# Editing a minibinder against GDP-mannose 4,6-dehydratase

A tryptophan on a helix marks this site on GDP-mannose 4,6-dehydratase. The helix also presents a tyrosine, methionines and a leucine, and two nearby strands offer their backbones for pairing. The starting design, a 63-residue minibinder, covered the helix and paired with both strands.

Target sequence: MFQDVLELGNLNAERDWGFAGDYVRAMWQMLQQEQPDDYVIATGEKHTVREFTTLAFAHVDIHIQWVGEGLNEVGVDSSTGIVRVRVEPRYFRPAEVDLLVGDSSKARAQFNWEPSCSFQQLVQMMMDADLQSVSSER

Starting binder: MKTYRLKFQRGQNYVYDDEVVQKYLDQAKDDPKMERKLEKGIDALRDQNDEDDDEVEIEFVID

In silico complex, binder last:
Amino acid sequence: MFQDVLELGNLNAERDWGFAGDYVRAMWQMLQQEQPDDYVIATGEKHTVREFTTLAFAHVDIHIQWVGEGLNEVGVDSSTGIVRVRVEPRYFRPAEVDLLVGDSSKARAQFNWEPSCSFQQLVQMMMDADLQSVSSER
Amino acid sequence: MKTYRLKFQRGQNYVYDDEVVQKYLDQAKDDPKMERKLEKGIDALRDQNDEDDDEVEIEFVID
């Protein structure tokens, strides 16, 4: 990582964050069914980039206070006053803000599929691997 | 021919645990057709990051 301040796109953009193991399990379970069918697989939750970023920094004991709004919003370490996050206009994509969460009720009903991880656990896993992917809407 | 489709909403991000993914590949290791289908599904899951569509679709074909 060569960045001193994390540059992100639209902090209000919402995504469904999933554990890949759960999705591979859905593939396995679907292939065990006698009747072929189409399934939507999603956690049923959406979270903003701001929420993800807040939890990601908290994992390393940096507590973000969000100041300002829109393109001027910054994330500040509340204990030091150091700016840790800013919005980069090049990465800002307002059209993605309205993404709907997929409805996995068919998979739930057919083969009892459910996500196995909380959003907080997913953030912890990603922080243990690499935070870099959080910032990309490119 | 039977066809199964797994669909993902655009904007999904995935966290991987190789041990969990390998567990399901191991369950399929005695069925080479199943193993190849799971491998293709896993690869498609890893490759979806640049999708502009509302859905990313993985198709499984059963002979």

All structures and binding changes here were computed, not measured at the bench. Each candidate was made from the incumbent, the best design up to that point, and edits always refer to binder residues.

## A28V

The A28V edit was predicted to be neutral for binding. Alanine, in the binder's first helix, only grazed target W28, and the larger valine did no more. Binder Q27 and M34 lost their packing against that tryptophan. The starting design remained the incumbent.

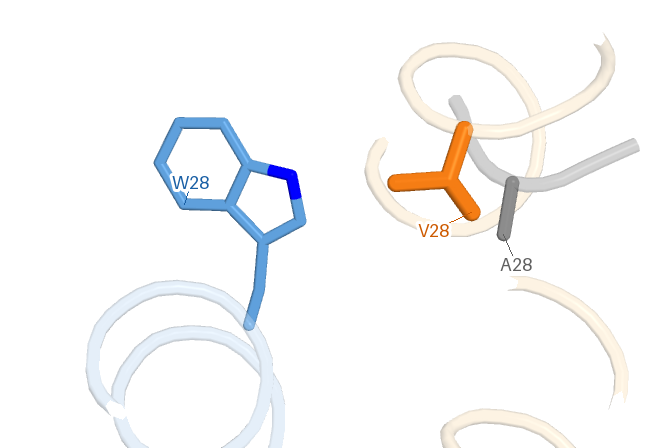
A28V is shown beside target W28, with the old side chain gray, the new one orange and the target blue. These views use one predicted model apiece and draw its polar contacts as dashes; the description keeps to bonds found in a majority of the models.

## F8H+L38A

The F8H+L38A complex was predicted to hold far less tightly than the incumbent, and the pair was dropped. F8, on the first strand, had rested against target Y23, while L38, on the second helix, had covered target M27, W28 and L31. The candidate could not be placed reliably. Lost hydrophobic packing is a plausible cause, but neither edit can be singled out.

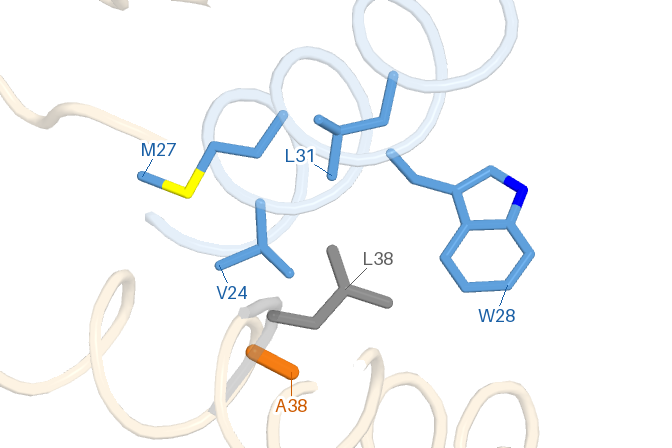
L38A is shown with target V24, M27, W28 and L31.

## T3Y+Y14F

All told, T3Y+Y14F was predicted to bind more strongly, and it became the incumbent. Position 3, on the first strand, brushed target P36 and D37 before and after. On the second strand, Y14 had packed against target Y23, whereas phenylalanine also met G18 and A20. Removing the hydroxyl may have let the ring settle against these small residues, though the edits were not separated.

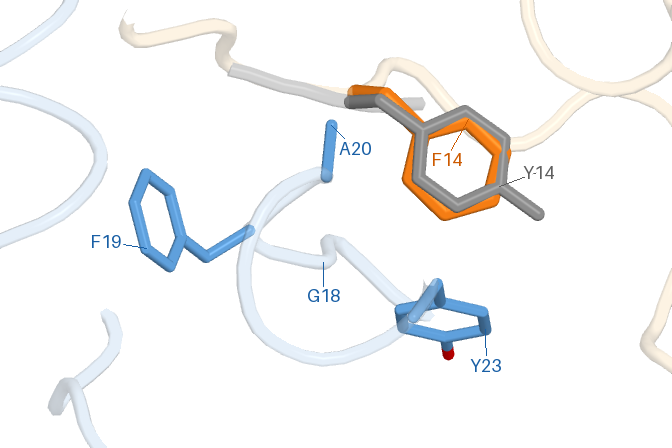
Y14F is shown with target G18, F19, A20 and Y23.

## D17A+E55D

The D17A+E55D edits hurt predicted binding and were discarded. Both lay in loops. Alanine kept the contact of D17 with target F19, while shortening E55 removed a glancing contact with target V40. The binder also shifted, losing packing against target P36, A26 and L99, which may have mattered more than either local change.

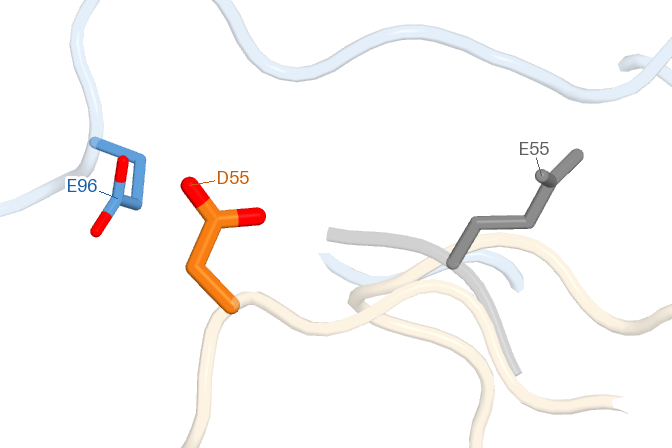
E55D is shown with target E96, with the old binder laid onto the new pose.

## F14Y+Y16N

The modelled F14Y+Y16N complex was less tight than the incumbent, which stayed. With its hydroxyl restored, residue 14 kept target G18 and Y23 but lost A20. Loop residue Y16 had also leaned on that alanine, which asparagine scarcely reached. Both edits thus uncovered the same small nonpolar spot, a likely reason for the decline.

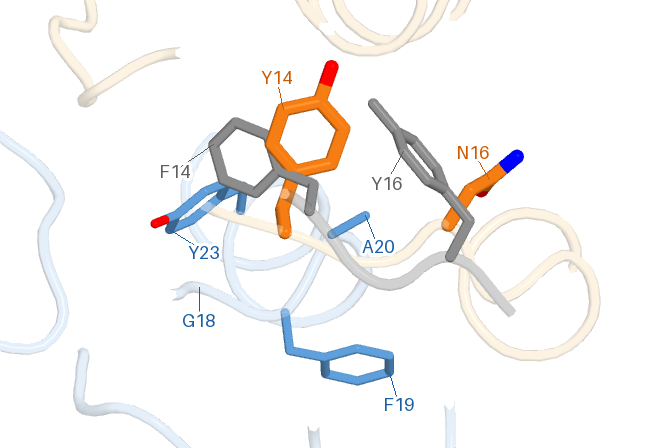
F14Y+Y16N is shown with target G18, F19, A20 and Y23.

## F8L

Overall, F8L bound more strongly in the prediction and was carried forward. Leucine packed against target Y23, as phenylalanine had. Nearby, binder G11 gained a backbone hydrogen bond to target D16, binder N13 reached target R15, and binder Q9 moved from target L99 to G102. Perhaps the smaller hydrophobic side chain let the adjoining loop sit better.

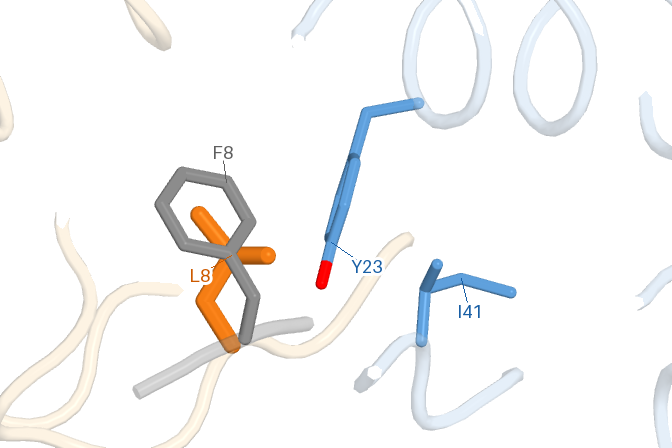
F8L is shown with target Y23 and I41.

## Q12F+A28V

The Q12F+A28V edits were predicted to hurt binding severely and were rejected. Loop residue Q12 had hydrogen-bonded to target D16 and Y23. Phenylalanine lay against both, and against A42, but its ring could not replace those bonds. V28 again only skimmed target W28. Since A28V alone had been neutral earlier, Q12F was the likelier cause.

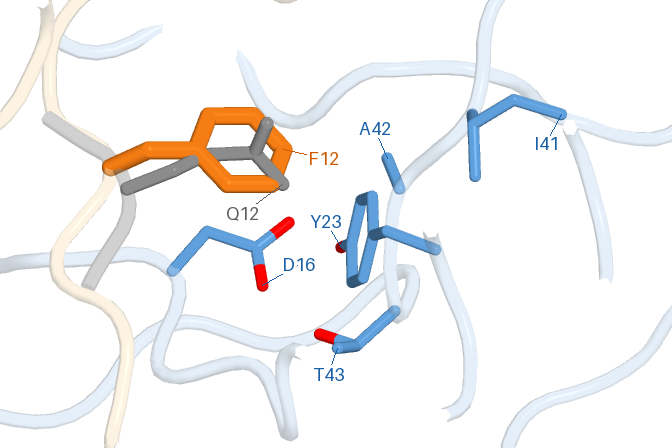
Q12F is shown with target D16, Y23, I41, A42 and T43.

## L38Q+I42V

The L38Q+I42V complex was computed to be far less tight than the incumbent, and neither edit survived. Glutamine at 38 kept target W28 but lost M27, and valine at 42 barely reached target V24, where isoleucine had packed. Making one position polar and the other smaller probably weakened the second helix's hydrophobic face.

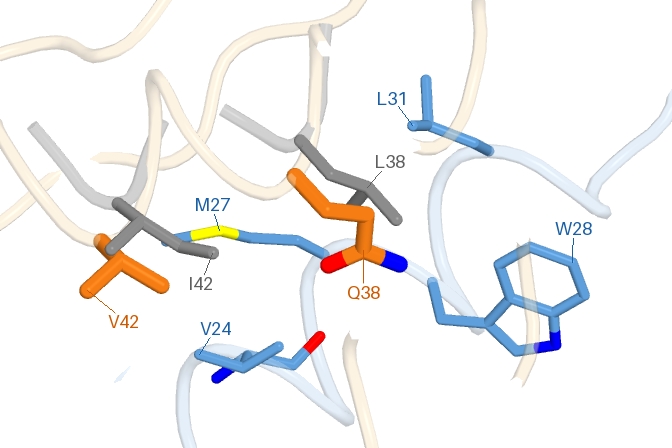
L38Q+I42V is shown with target V24, M27, W28 and L31.

## L6M+N13R

Taken together, L6M+N13R strengthened predicted binding and gave the new incumbent. On the first strand, L6 had contacted target M27, M30 and I41. The longer, more flexible methionine kept these and added Y23 and A26. On the second strand, R13 preserved the backbone pairing with target D16 and G18, although it brought a positive charge near target R15. The broader methionine packing is an attractive explanation, but it was not isolated.

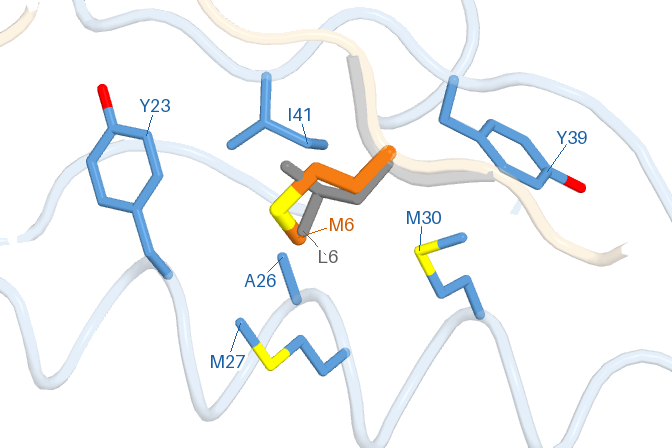
L6M is shown with target Y23, A26, M27, M30, Y39 and I41.

## R13N+Q27F

The R13N+Q27F edits hurt binding in the model and were set aside. Asparagine kept the strand pairing and removed the like charge beside target R15, yet binder Q9 and Q12 lost hydrogen bonds to the target backbone. In the first helix, F27 made only slight contact with target W28, where glutamine had packed. Either edit could have been responsible.

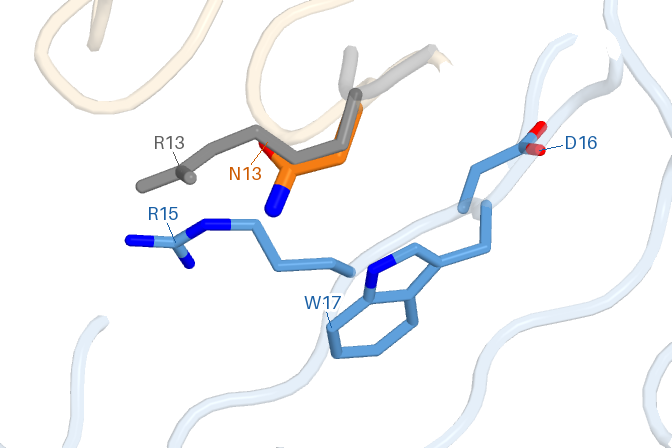
R13N is shown with target R15, D16 and W17.

## R5F+K7M

The R5F+K7M complex was predicted to be much looser than the incumbent, which was retained. R5 and K7, on the first strand, had each formed a salt bridge with target D38. Their nonpolar replacements still lay against that aspartate, and position 5 lost its backbone bond to target D37. Covering a carboxylate without offering a polar partner was probably costly.

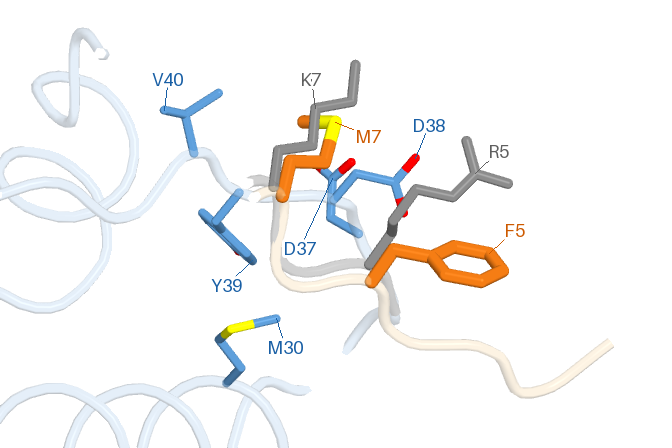
R5F+K7M is shown with target M30, D37, D38, Y39 and V40.

## G11H

On balance, G11H was predicted to bind no differently and was not adopted. The loop glycine had lightly touched target R15 and D16. Histidine made a backbone bond to target D16 and reached L99, but binder Q12 lost its bond to the D16 backbone and its packing against target Y23. Gains and losses may have cancelled.

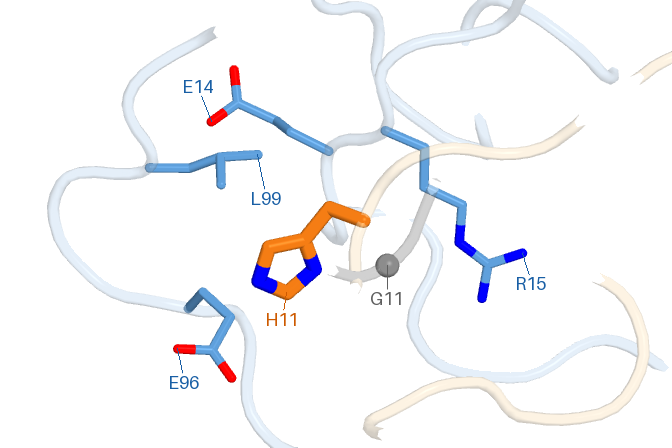
G11H is shown with target E14, R15, E96 and L99.

## R5D+K7H

The R5D+K7H edits were computed to hurt binding, so the incumbent stood. Backbone pairing survived, but both salt bridges to target D38 disappeared, and H7 packed only against target V40. D5 also set a negative charge beside target D38, making repulsion a reasonable suspect.

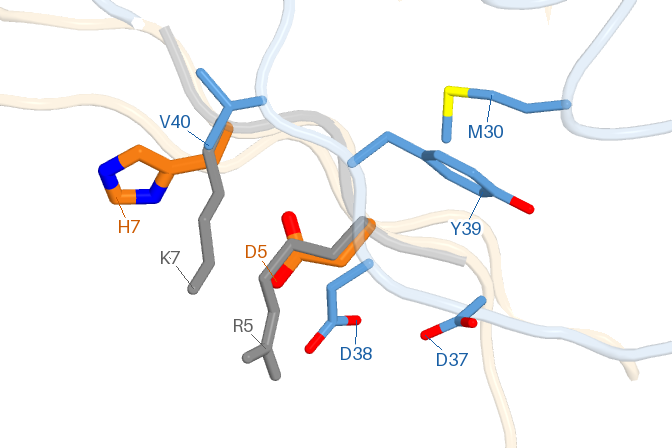
R5D+K7H is shown with target M30, D37, D38, Y39 and V40.

## K7H+K37S

The K7H+K37S complex was predicted to be tighter than the incumbent and replaced it. With R5 still in place, position 7 traded its salt bridge for a hydrogen bond to target D38 and added packing against target Y39. In the second helix, serine gave up most of K37's contact with target L31. The contrast with R5D+K7H suggests that histidine suited this spot when R5 balanced the aspartate, although K37S may have contributed.

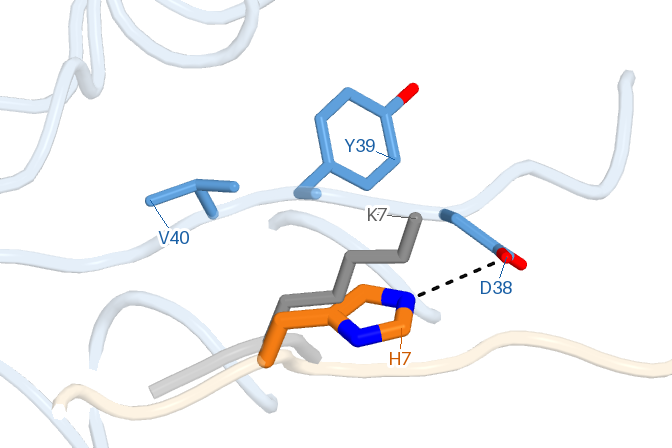
K7H is shown with target D38, Y39 and V40.

## M34K+F60L

All told, M34K+F60L left predicted binding about the same and was not kept. M34, in the second helix, had contacted target L31; lysine added packing against target W28 and hydrogen bonds to Q32 and the L31 backbone. On the third strand, L60 kept target M27 and L31 but lost M30. Binder R5 also lost its salt bridge, possibly offsetting the gains.

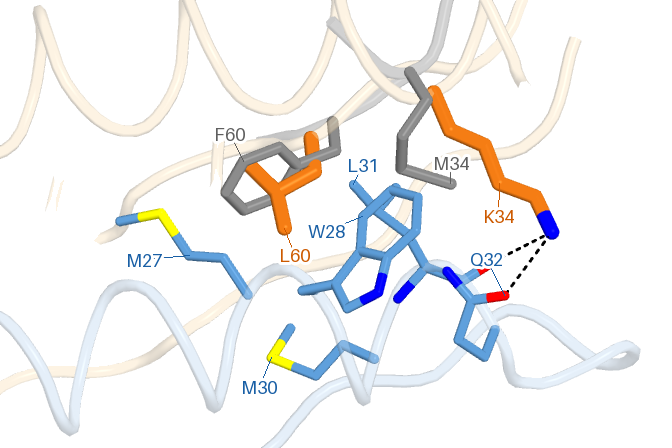
M34K+F60L is shown with target M27, W28, M30, L31 and Q32.

## Y3T+R10K

The Y3T+R10K edits were neutral in the prediction, leaving the incumbent unchanged. Position 3 stayed at the fringe, near target P36 and D37. Lysine preserved loop residue R10's salt bridge to target E96 and added packing against E96 and L99. That threonine could return hints that Y14F had mattered more in T3Y+Y14F.

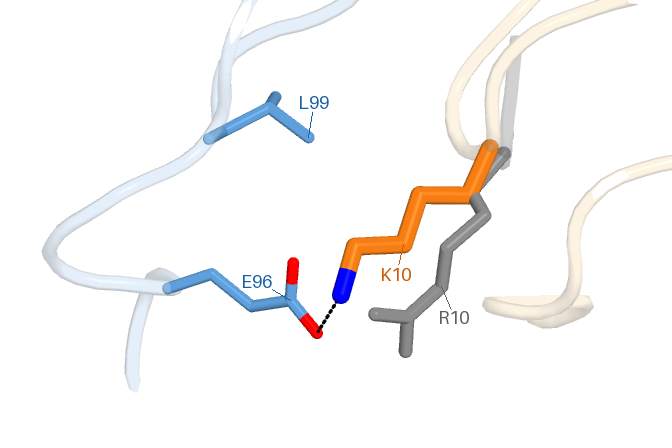
R10K is shown with target E96 and L99.

## F60L

The modelled F60L complex was about as tight as the incumbent, so F60 stayed. Leucine again held target M27 and L31 while losing M30. Binder I58 gained contact with target M27, which may have compensated for the smaller side chain.

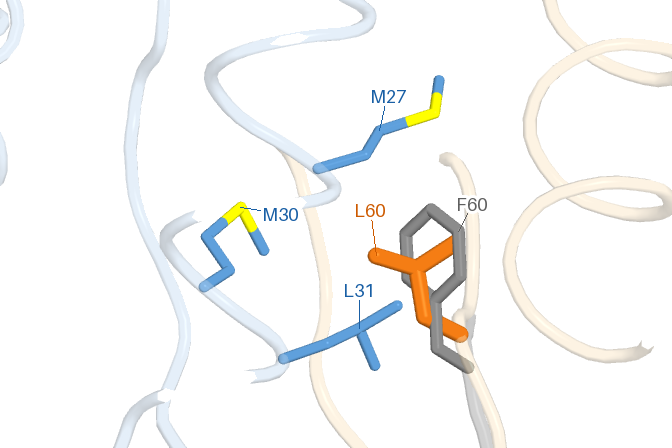
F60L is shown with target M27, M30 and L31.

## S37G+D53N

Overall, S37G+D53N was predicted to bind more weakly and was discarded. Glycine lost serine's faint contact with target L31, and loop position 53 had no stable target contact in either form. The contacts do not explain the result, though glycine may have destabilized the second helix.

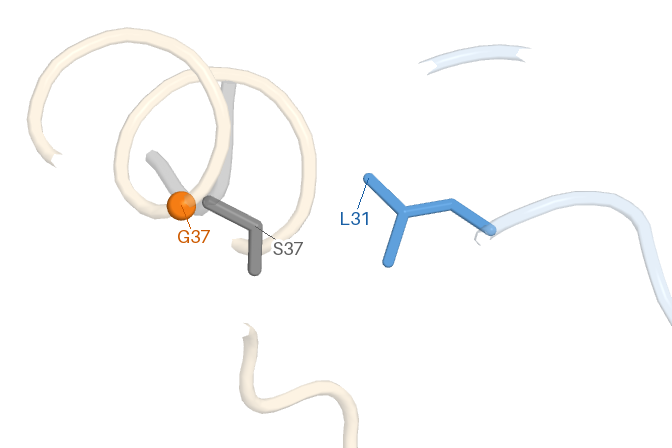
S37G is shown with target L31.

## The resulting design

The best design was the K7H+K37S candidate, which carried T3Y+L6M+K7H+F8L+N13R+Y14F+K37S. Its predicted binding was far better than that of the start, and its interface was modelled with confidence.

Final binder: MKYYRMHLQRGQRFVYDDEVVQKYLDQAKDDPKMERSLEKGIDALRDQNDEDDDEVEIEFVID

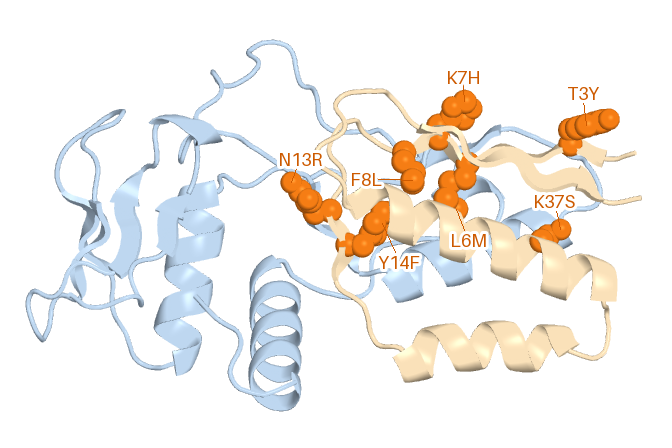
The whole final complex is shown with the target pale blue, the binder pale orange and the side chains that differ from the start as orange spheres.

## What this target wants from a binder

The predictions favor backbone pairing on both target strands: binder positions 5 and 7 with target D37, Y39 and I41, and binder positions 13 and 15 with target D16, G18 and A20.

They also favor hydrophobic cover for the target helix. Binder M6, L8 and F14 surrounded target Y23, while binder L38 and I42 covered target V24, M27 and W28. Fit seemed to matter more than bulk, since leucine beat phenylalanine at position 8 and matched it at 60. Binder V15 and Y24 packed against target L122, M125 and M126 and against V24, R25 and W28, respectively, but were never varied.

The target's acidic residues appear to prefer polar partners: binder R5 and H7 for target D38, binder Q12 for target D16, and arginine or lysine at binder position 10 for target E96.

The warnings all come from paired edits. With that caution, the predictions argue against making positions 5 and 7 nonpolar, placing an acid at 5 or phenylalanine at 12, uncovering target A20, and shrinking the hydrophobic face at 38 and 42 or making it polar.